# Fitting a minibinder's sheet to a helix-turn-helix protein

The site on this helix-turn-helix DNA binding domain protein posed a problem of mixed chemistry. Its helices and an adjoining loop presented aliphatic side chains interspersed with amides and charged groups. A binder had to cover nonpolar surface while compensating any polar groups it cut off from water.

Target sequence: MRATSDPLTDAENTELDEALQAVRRAEQALVRAQAHLNRTAGRIGSADRYGQKAAVGRRVGWSRQHVTTLANAYRAGELDQEESEAA

Starting design, a 92-residue minibinder: SREIVRAFRELAESAGAVSSGNNYLIRLSDGQFLSFLAAASSGPDGKIHMILQTNEPDDSPLMKAAREAEKSGSREAYEDLLREMREFLRAQ

Predicted starting complex, target first:
């Protein structure tokens, strides 16, 4: 039999676990929002209209090259995998 | 191309990333984040599409490698970026 001592109470461990889970949930929400922004910028930047990639870049604060990369990824179907969130 | 994208995915997973599709988010030891998109077109010579975002200085080795890879699109530049990212995450 092995005795283990833990200076944290069960309640303190629970509070820390809940706080850690809240951080992980916020991180997951952030990566989903980043994916959605990338897909949206790629979709809008892939439109065949004059100046579209530059306009997207000005709006979101990205270089034209970044928007070109996203537009190419969008046209290749590489950004279509949106995970939907039930509200 | 898929081999390199797979290597980026595996590196992110070993670093504890959360992901959505081809997008990854890694929490760093200083509380900041490294985020990237990594994907490849179909086919053996498919193009690699990658965007890397961090709070690292623009002149850092990691960010220099990221810009060169996006600019050139070459396999060698993405292999260099993979090495720089692996070293960066190891130092965390």
């Amino acid at each position: 039999m092995r005795a283990t001592s833990d200076p944290l109470t069960d309640a303190e461990n629970t509070e820390l676990d809940e706080a850690l889970q809240a951080v992980r949930r916020a991180e997951q929400a952030l990566v989903r929002a980043q994916a959605h922004l990338n897909r949206t910028a790629g979709r809008i930047g892939s439109a065949d209209r004059y100046g579209q990639k530059a306009a997207v870049g000005r709006r979101v604060g990205w270089s034209r090259q970044h928007v070109t990369t996203l537009a190419n990824a969008y046209r290749a179907g590489e950004l279509d995998q949106e995970e939907s969130e039930a509200a | 191309s898929r081999e390199i994208v797979r290597a980026f995915r595996e590196l992110a997973e070993s670093a504890g990333a959360v992901s959505s599709g081809n997008n990854y988010l890694i929490r760093l030891s200083d509380g900041q984040f490294l985020s990237f998109l990594a994907a490849a077109s179909s086919g053996p010579d498919g193009k690699i599409h990658m965007i890397l975002q961090t709070n690292e200085p623009d002149d850092s080795p990691l960010m220099k490698a990221a810009r060169e890879a996006e600019k050139s699109g070459s396999r060698e530049a993405y292999e260099d970026l993979l090495r720089e990212m692996r070293e960066f995450l190891r130092a965390q």

All structures were computed, and each change's effect on binding was predicted rather than measured. Every round began from the running best, initially the starting design.

## Strands 3 and 4 and the target's loop

Round 1 tried A39L+S41M. Binder A39, on strand 3, rested against target E78, and binder loop residue S41 hydrogen-bonded to that glutamate through backbone and side chain. Modelled with the target, the variant was seemingly a far weaker binder and was dropped. It had no reliable placement, so crowding by the larger side chains and loss of the serine hydroxyl remained only possible causes.

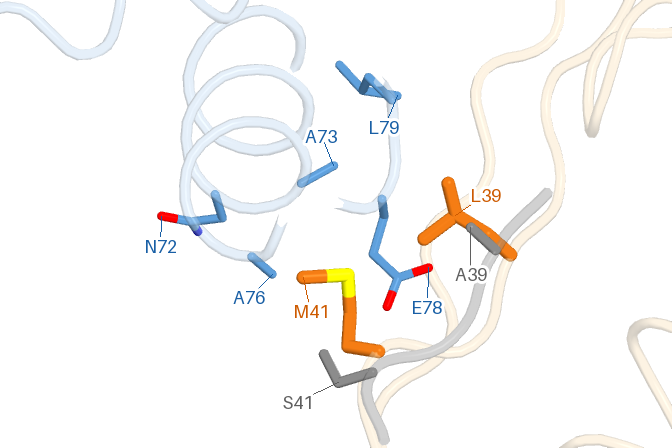
A39L+S41M near target E78 and L79, with old side chains gray, new ones orange and target residues blue. Throughout, dashed lines are the polar contacts of just the one model drawn; only those that persist from model to model count as bonds in the text.

Round 2 turned to binder H49 on strand 4, which touched target N72, A73 and E78 and hydrogen-bonded to E78. The substitution, H49F, tended to improve predicted binding and entered the running best. Phenylalanine kept those neighbours and added target A76, although the histidine's hydrogen bond and the backbone bond from binder S41 disappeared. A larger, nonpolar ring probably suited the alanine surface better.

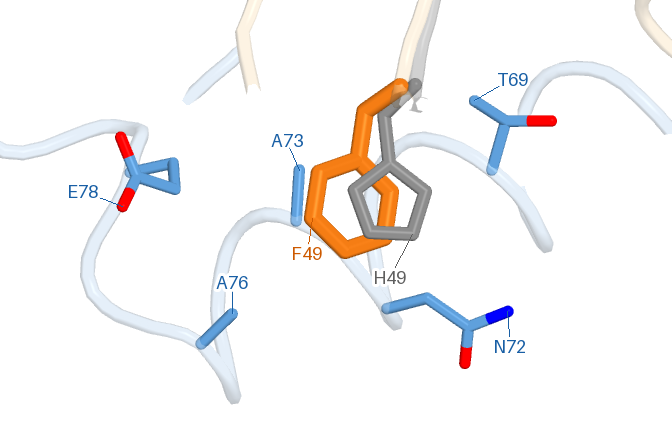
H49F beside target N72, A73, A76 and E78.

Round 3 made L37Q on strand 3, where the leucine lay against target L79. In terms of predicted binding, this was a large step backward from the running best. No dependable complex emerged, plausibly because a polar amide could not replace a hydrophobic contact between leucines.

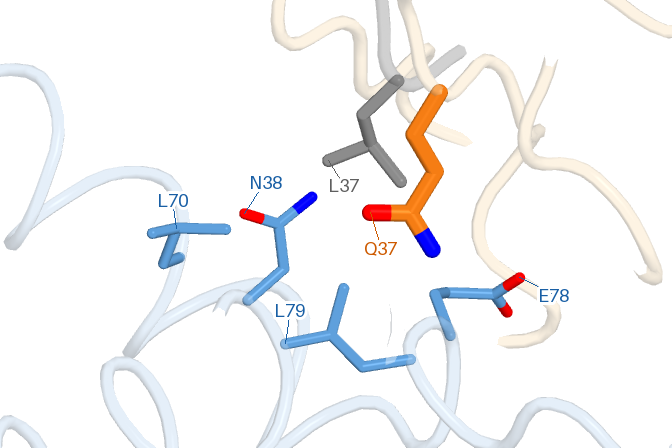
L37Q near target L70 and L79.

## Strand 2 and the preceding loop

Round 4 combined N23Q+M50F. Binder N23, on strand 2, touched target A35 and hydrogen-bonded to N38, while binder M50, on strand 4, only grazed target T69. The modelled variant appeared to bind more strongly, and both substitutions were carried forward.

Binder Q23 kept the old contacts, reached target V31 and Q34, and hydrogen-bonded to Q34, whereas F50 stayed peripheral. Binder Q53 also met target H66, as binder E70 lost its hold on Q65 and H66. Glutamine's extra reach was a plausible explanation, but the pair was not separated.

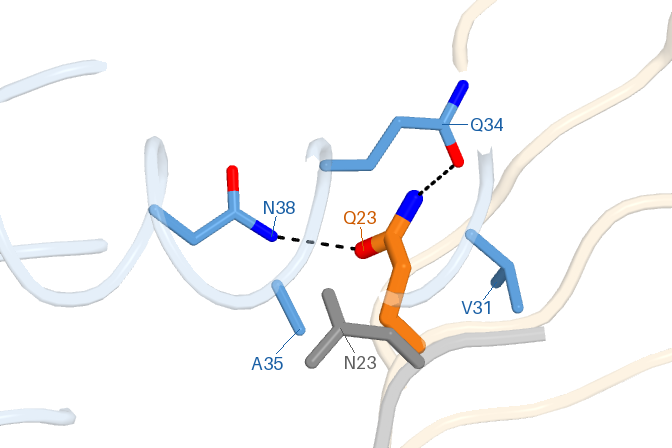
N23Q against target V31, Q34, A35 and N38.

Round 5 considered Q23H, replacing the glutamine that spanned target V31, Q34, A35 and N38. It tended to worsen computed binding. Histidine still touched A35 and hydrogen-bonded to N38 but lost V31 and Q34, suggesting that a rigid ring could not follow the helix as the flexible amide had.

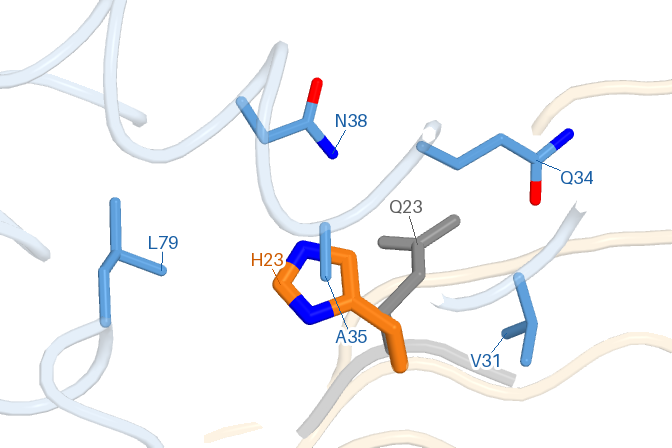
Q23H near target Q34, A35 and N38.

Round 6 tried N22H+A40K+Q53V. Binder loop residue N22 hydrogen-bonded to the backbone and side chain of target E78, A40 on strand 3 skimmed E78, and Q53 on strand 4 touched target H66. For predicted binding, the combination was a step backward. H22 kept the side-chain bond but not the backbone one, V53 scarcely reached H66, and K40 remained marginal. Either lost interaction could have contributed.

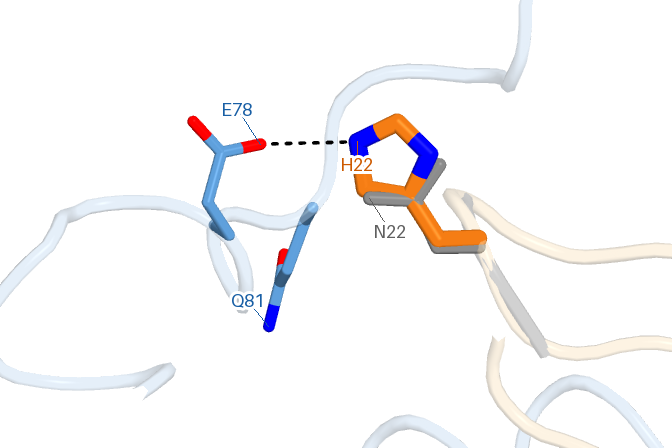
N22H beside target E78 and Q81.

Round 7 made Q23N+L25A on strand 2. Binder Q23 spanned target V31, Q34, A35 and N38, and binder L25 covered target E27, L30 and V31. In the modelled complex, this seemed a much weaker binder. N23 retained only A35 and N38, A25 retained only V31, and the backbone bond from binder G16 to target R24 vanished. Shortening both side chains probably left the helix poorly covered.

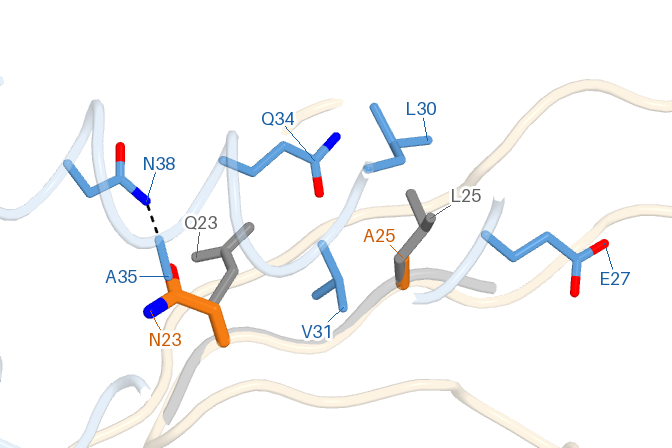
Q23N+L25A facing target E27, L30, V31 and Q34.

## Across the sheet's binding face

Round 8 took up F49L, replacing the ring that lay over target N72, A73, A76 and E78. It tended to worsen predicted binding sharply. Leucine reached only N72 and A73, and binder L37 lost contact with target L79. Hydrophobicity alone seemed insufficient without the breadth of an aromatic ring.

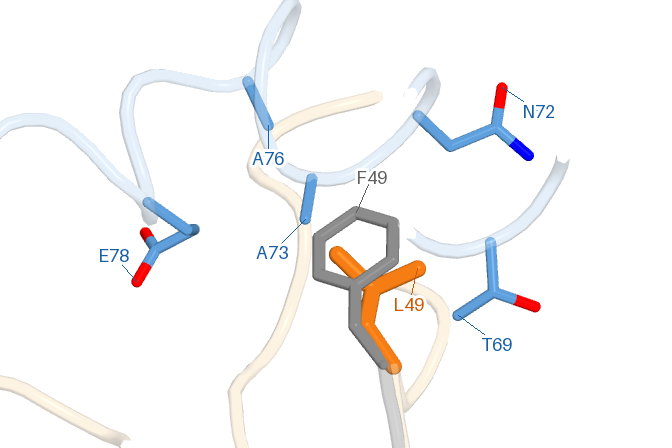
F49L near target N72, A73, A76 and E78.

Round 9 introduced V18R+S19L on strand 1. Binder V18 nestled among target E27, Q28 and V31, while S19 only brushed V31. In terms of expected binding, this was a large setback, and the variant could not be placed with confidence. A long, charged arginine may have fitted the valine's space badly, though the leucine could also have been responsible.

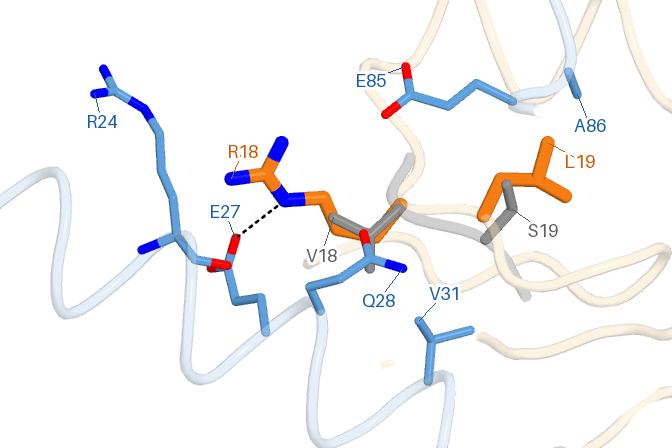
V18R+S19L near target R24, E27, Q28 and V31.

Round 10 made A39S, where the alanine rested on target E78. The variant, modelled in complex, was seemingly no different as a binder and was not kept. Serine hydrogen-bonded to E78, but that bond perhaps only repaid the cost of taking water away from both groups.

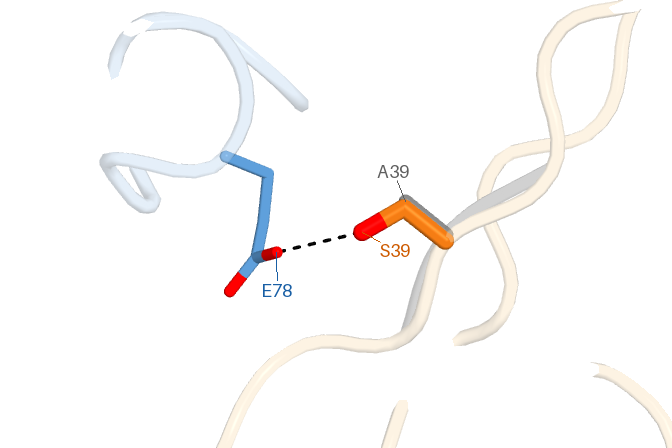
A39S beside target E78.

Round 11 considered S19L+S20Q+I51T. On strand 1, binder S19 grazed target V31 and S20 met V31 and R32; on strand 4, binder I51 sat against target H66, T69 and L70. The combination tended to weaken computed binding greatly and gave no trustworthy bound arrangement. Added bulk on strand 1 or lost hydrophobic surface at position 51 could have explained it.

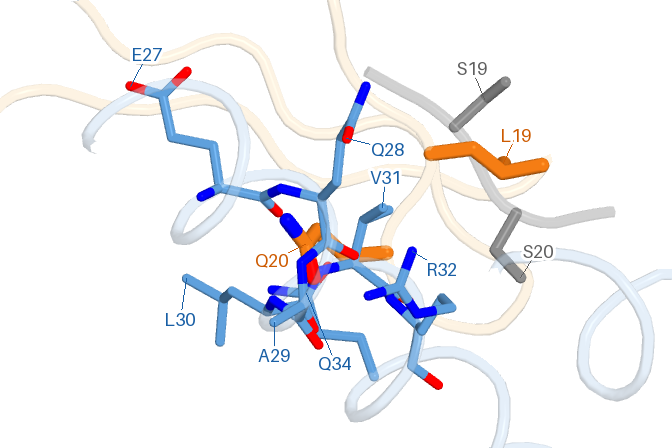
S19L+S20Q near target V31 and R32, with the variant laid onto the earlier design's pose.

Round 12 tried V18L+Y24F+E70D. Binder V18 touched target E27, Q28 and V31. Binder Y24 on strand 2 hardly reached target V31 and Q34, and binder E70 on helix 2 skimmed target Q65. For predicted binding, this was neither a gain nor a loss, and the running best stood.

L18 lost V31, while F24 and D70 stayed peripheral. A backbone bond from binder S19 to target Q28 appeared as that from binder G16 to target R24 disappeared, so small changes may have cancelled.

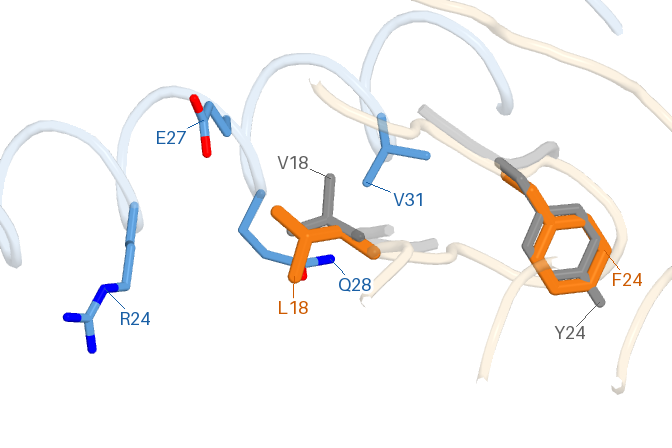
V18L+Y24F with target E27, Q28 and V31.

Round 13 made L25V, shortening the side chain that covered target E27, L30 and V31. The modelled variant looked like a weaker binder. Valine held L30 and V31 but lost E27, suggesting, in line with round 7, that leucine's length mattered.

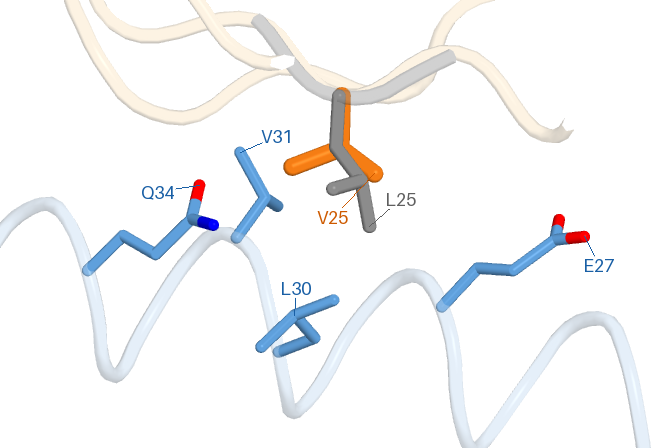
L25V against target E27, L30 and V31.

Round 14 examined F49Y at the ring covering target N72, A73, A76 and E78. It tended to leave predicted binding alone, and phenylalanine stayed. Tyrosine made the same contacts, so the shared ring probably did the work and the hydroxyl added little.

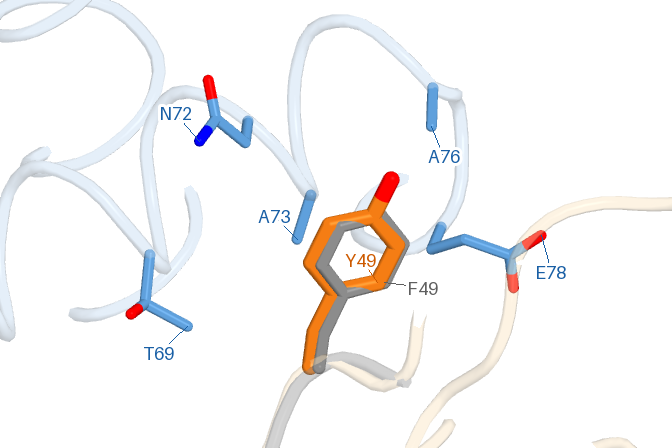
F49Y beside target N72, A73, A76 and E78.

## The binder's helices

Round 15 combined R9K+A66Y+E87R, on binder helices 1, 2 and 3 respectively. None of the old residues touched the target consistently. In terms of predicted binding, this was an improvement over the running best, and all three were carried forward. The new residues made no lasting contact either. Binder E70 settled against target Q65, but the contacts did not clearly explain the gain.

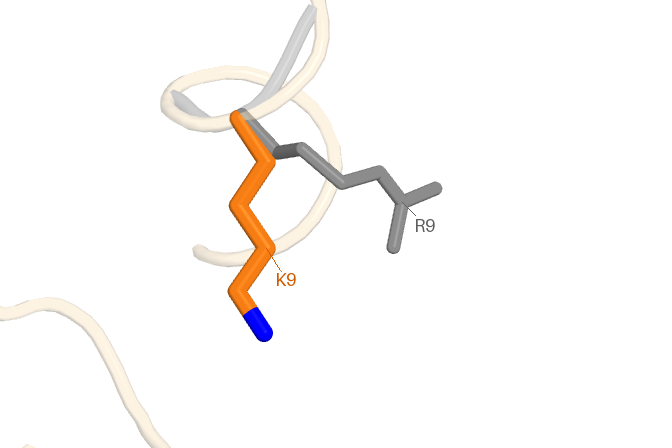
R9K, with no target residue close enough to be drawn.

## Strand 3 and the surrounding sheet

Round 16 made A40N on strand 3, where the alanine only brushed target E78. Modelled with the target, the variant was seemingly a weaker binder. Asparagine remained just as peripheral, and binder S35 gained a hydrogen bond to target Q34, so the contacts left the decline unexplained.

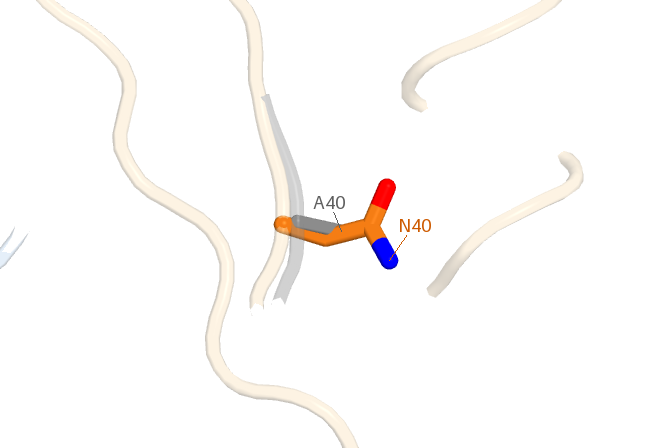
A40N, with no target residue near enough to appear.

Round 17 considered S20D+S35I+I51D. Binder S20 met target V31 and R32, binder S35 on strand 3 skimmed target Q34, and binder I51 lay against target H66, T69 and L70. The set tended to worsen predicted binding severely, and no convincing complex formed. Burying a carboxylate in place of isoleucine was a plausible cost, though it could not be separated from the other substitutions.

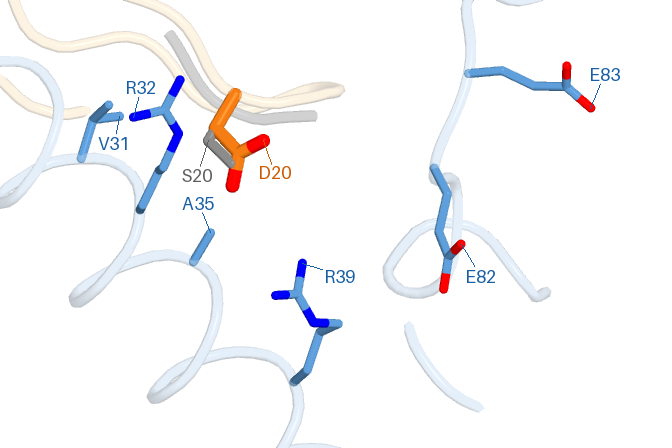
S20D near target V31, R32 and A35.

## The assembled interface

The best design overall came from round 15 and carried R9K+N23Q+H49F+M50F+A66Y+E87R. It was predicted to bind far better than the start, with a confidently modelled interface.

Final sequence: SREIVRAFKELAESAGAVSSGNQYLIRLSDGQFLSFLAAASSGPDGKIFFILQTNEPDDSPLMKAYREAEKSGSREAYEDLLREMRRFLRAQ

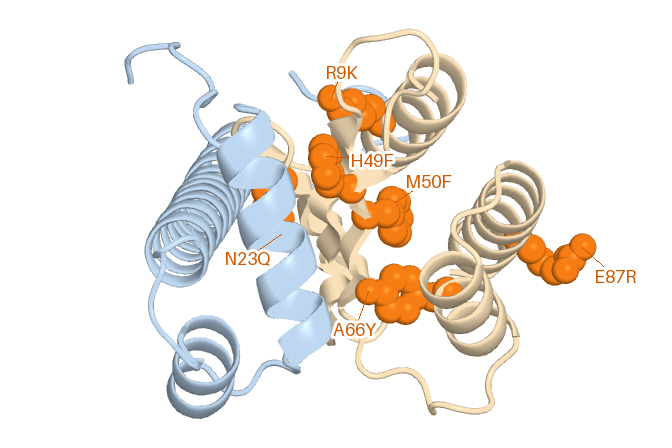
The final complex, with the target pale blue, the binder pale orange and side chains that differ from the start as orange spheres.

The predictions favored a sheet that laid well-fitted nonpolar side chains on the target, with hydrogen bonds alongside. The clearest preferences were a six-membered aromatic ring at binder position 49 over target A73 and A76, leucine at 37 against target L79, and leucine at 25 across target E27, L30 and V31. Glutamine was favored at binder position 23, where it bonded to both target Q34 and N38. Position 39 accepted a small residue, either alanine or serine.

Support for an aliphatic residue at binder position 18, and for keeping binder S20, N22, I51 and Q53, was less direct because it came from combined substitutions. The salt bridge from binder R27 to target E27 was present in both the starting and final models but was never tested.

The predictions argued against shortening binder L25, making L37 polar, replacing the ring at 49 with leucine, or placing histidine at 23 or asparagine at 40. More tentatively, they disfavored charge at 18, polarity at 51 and added bulk beside target E78.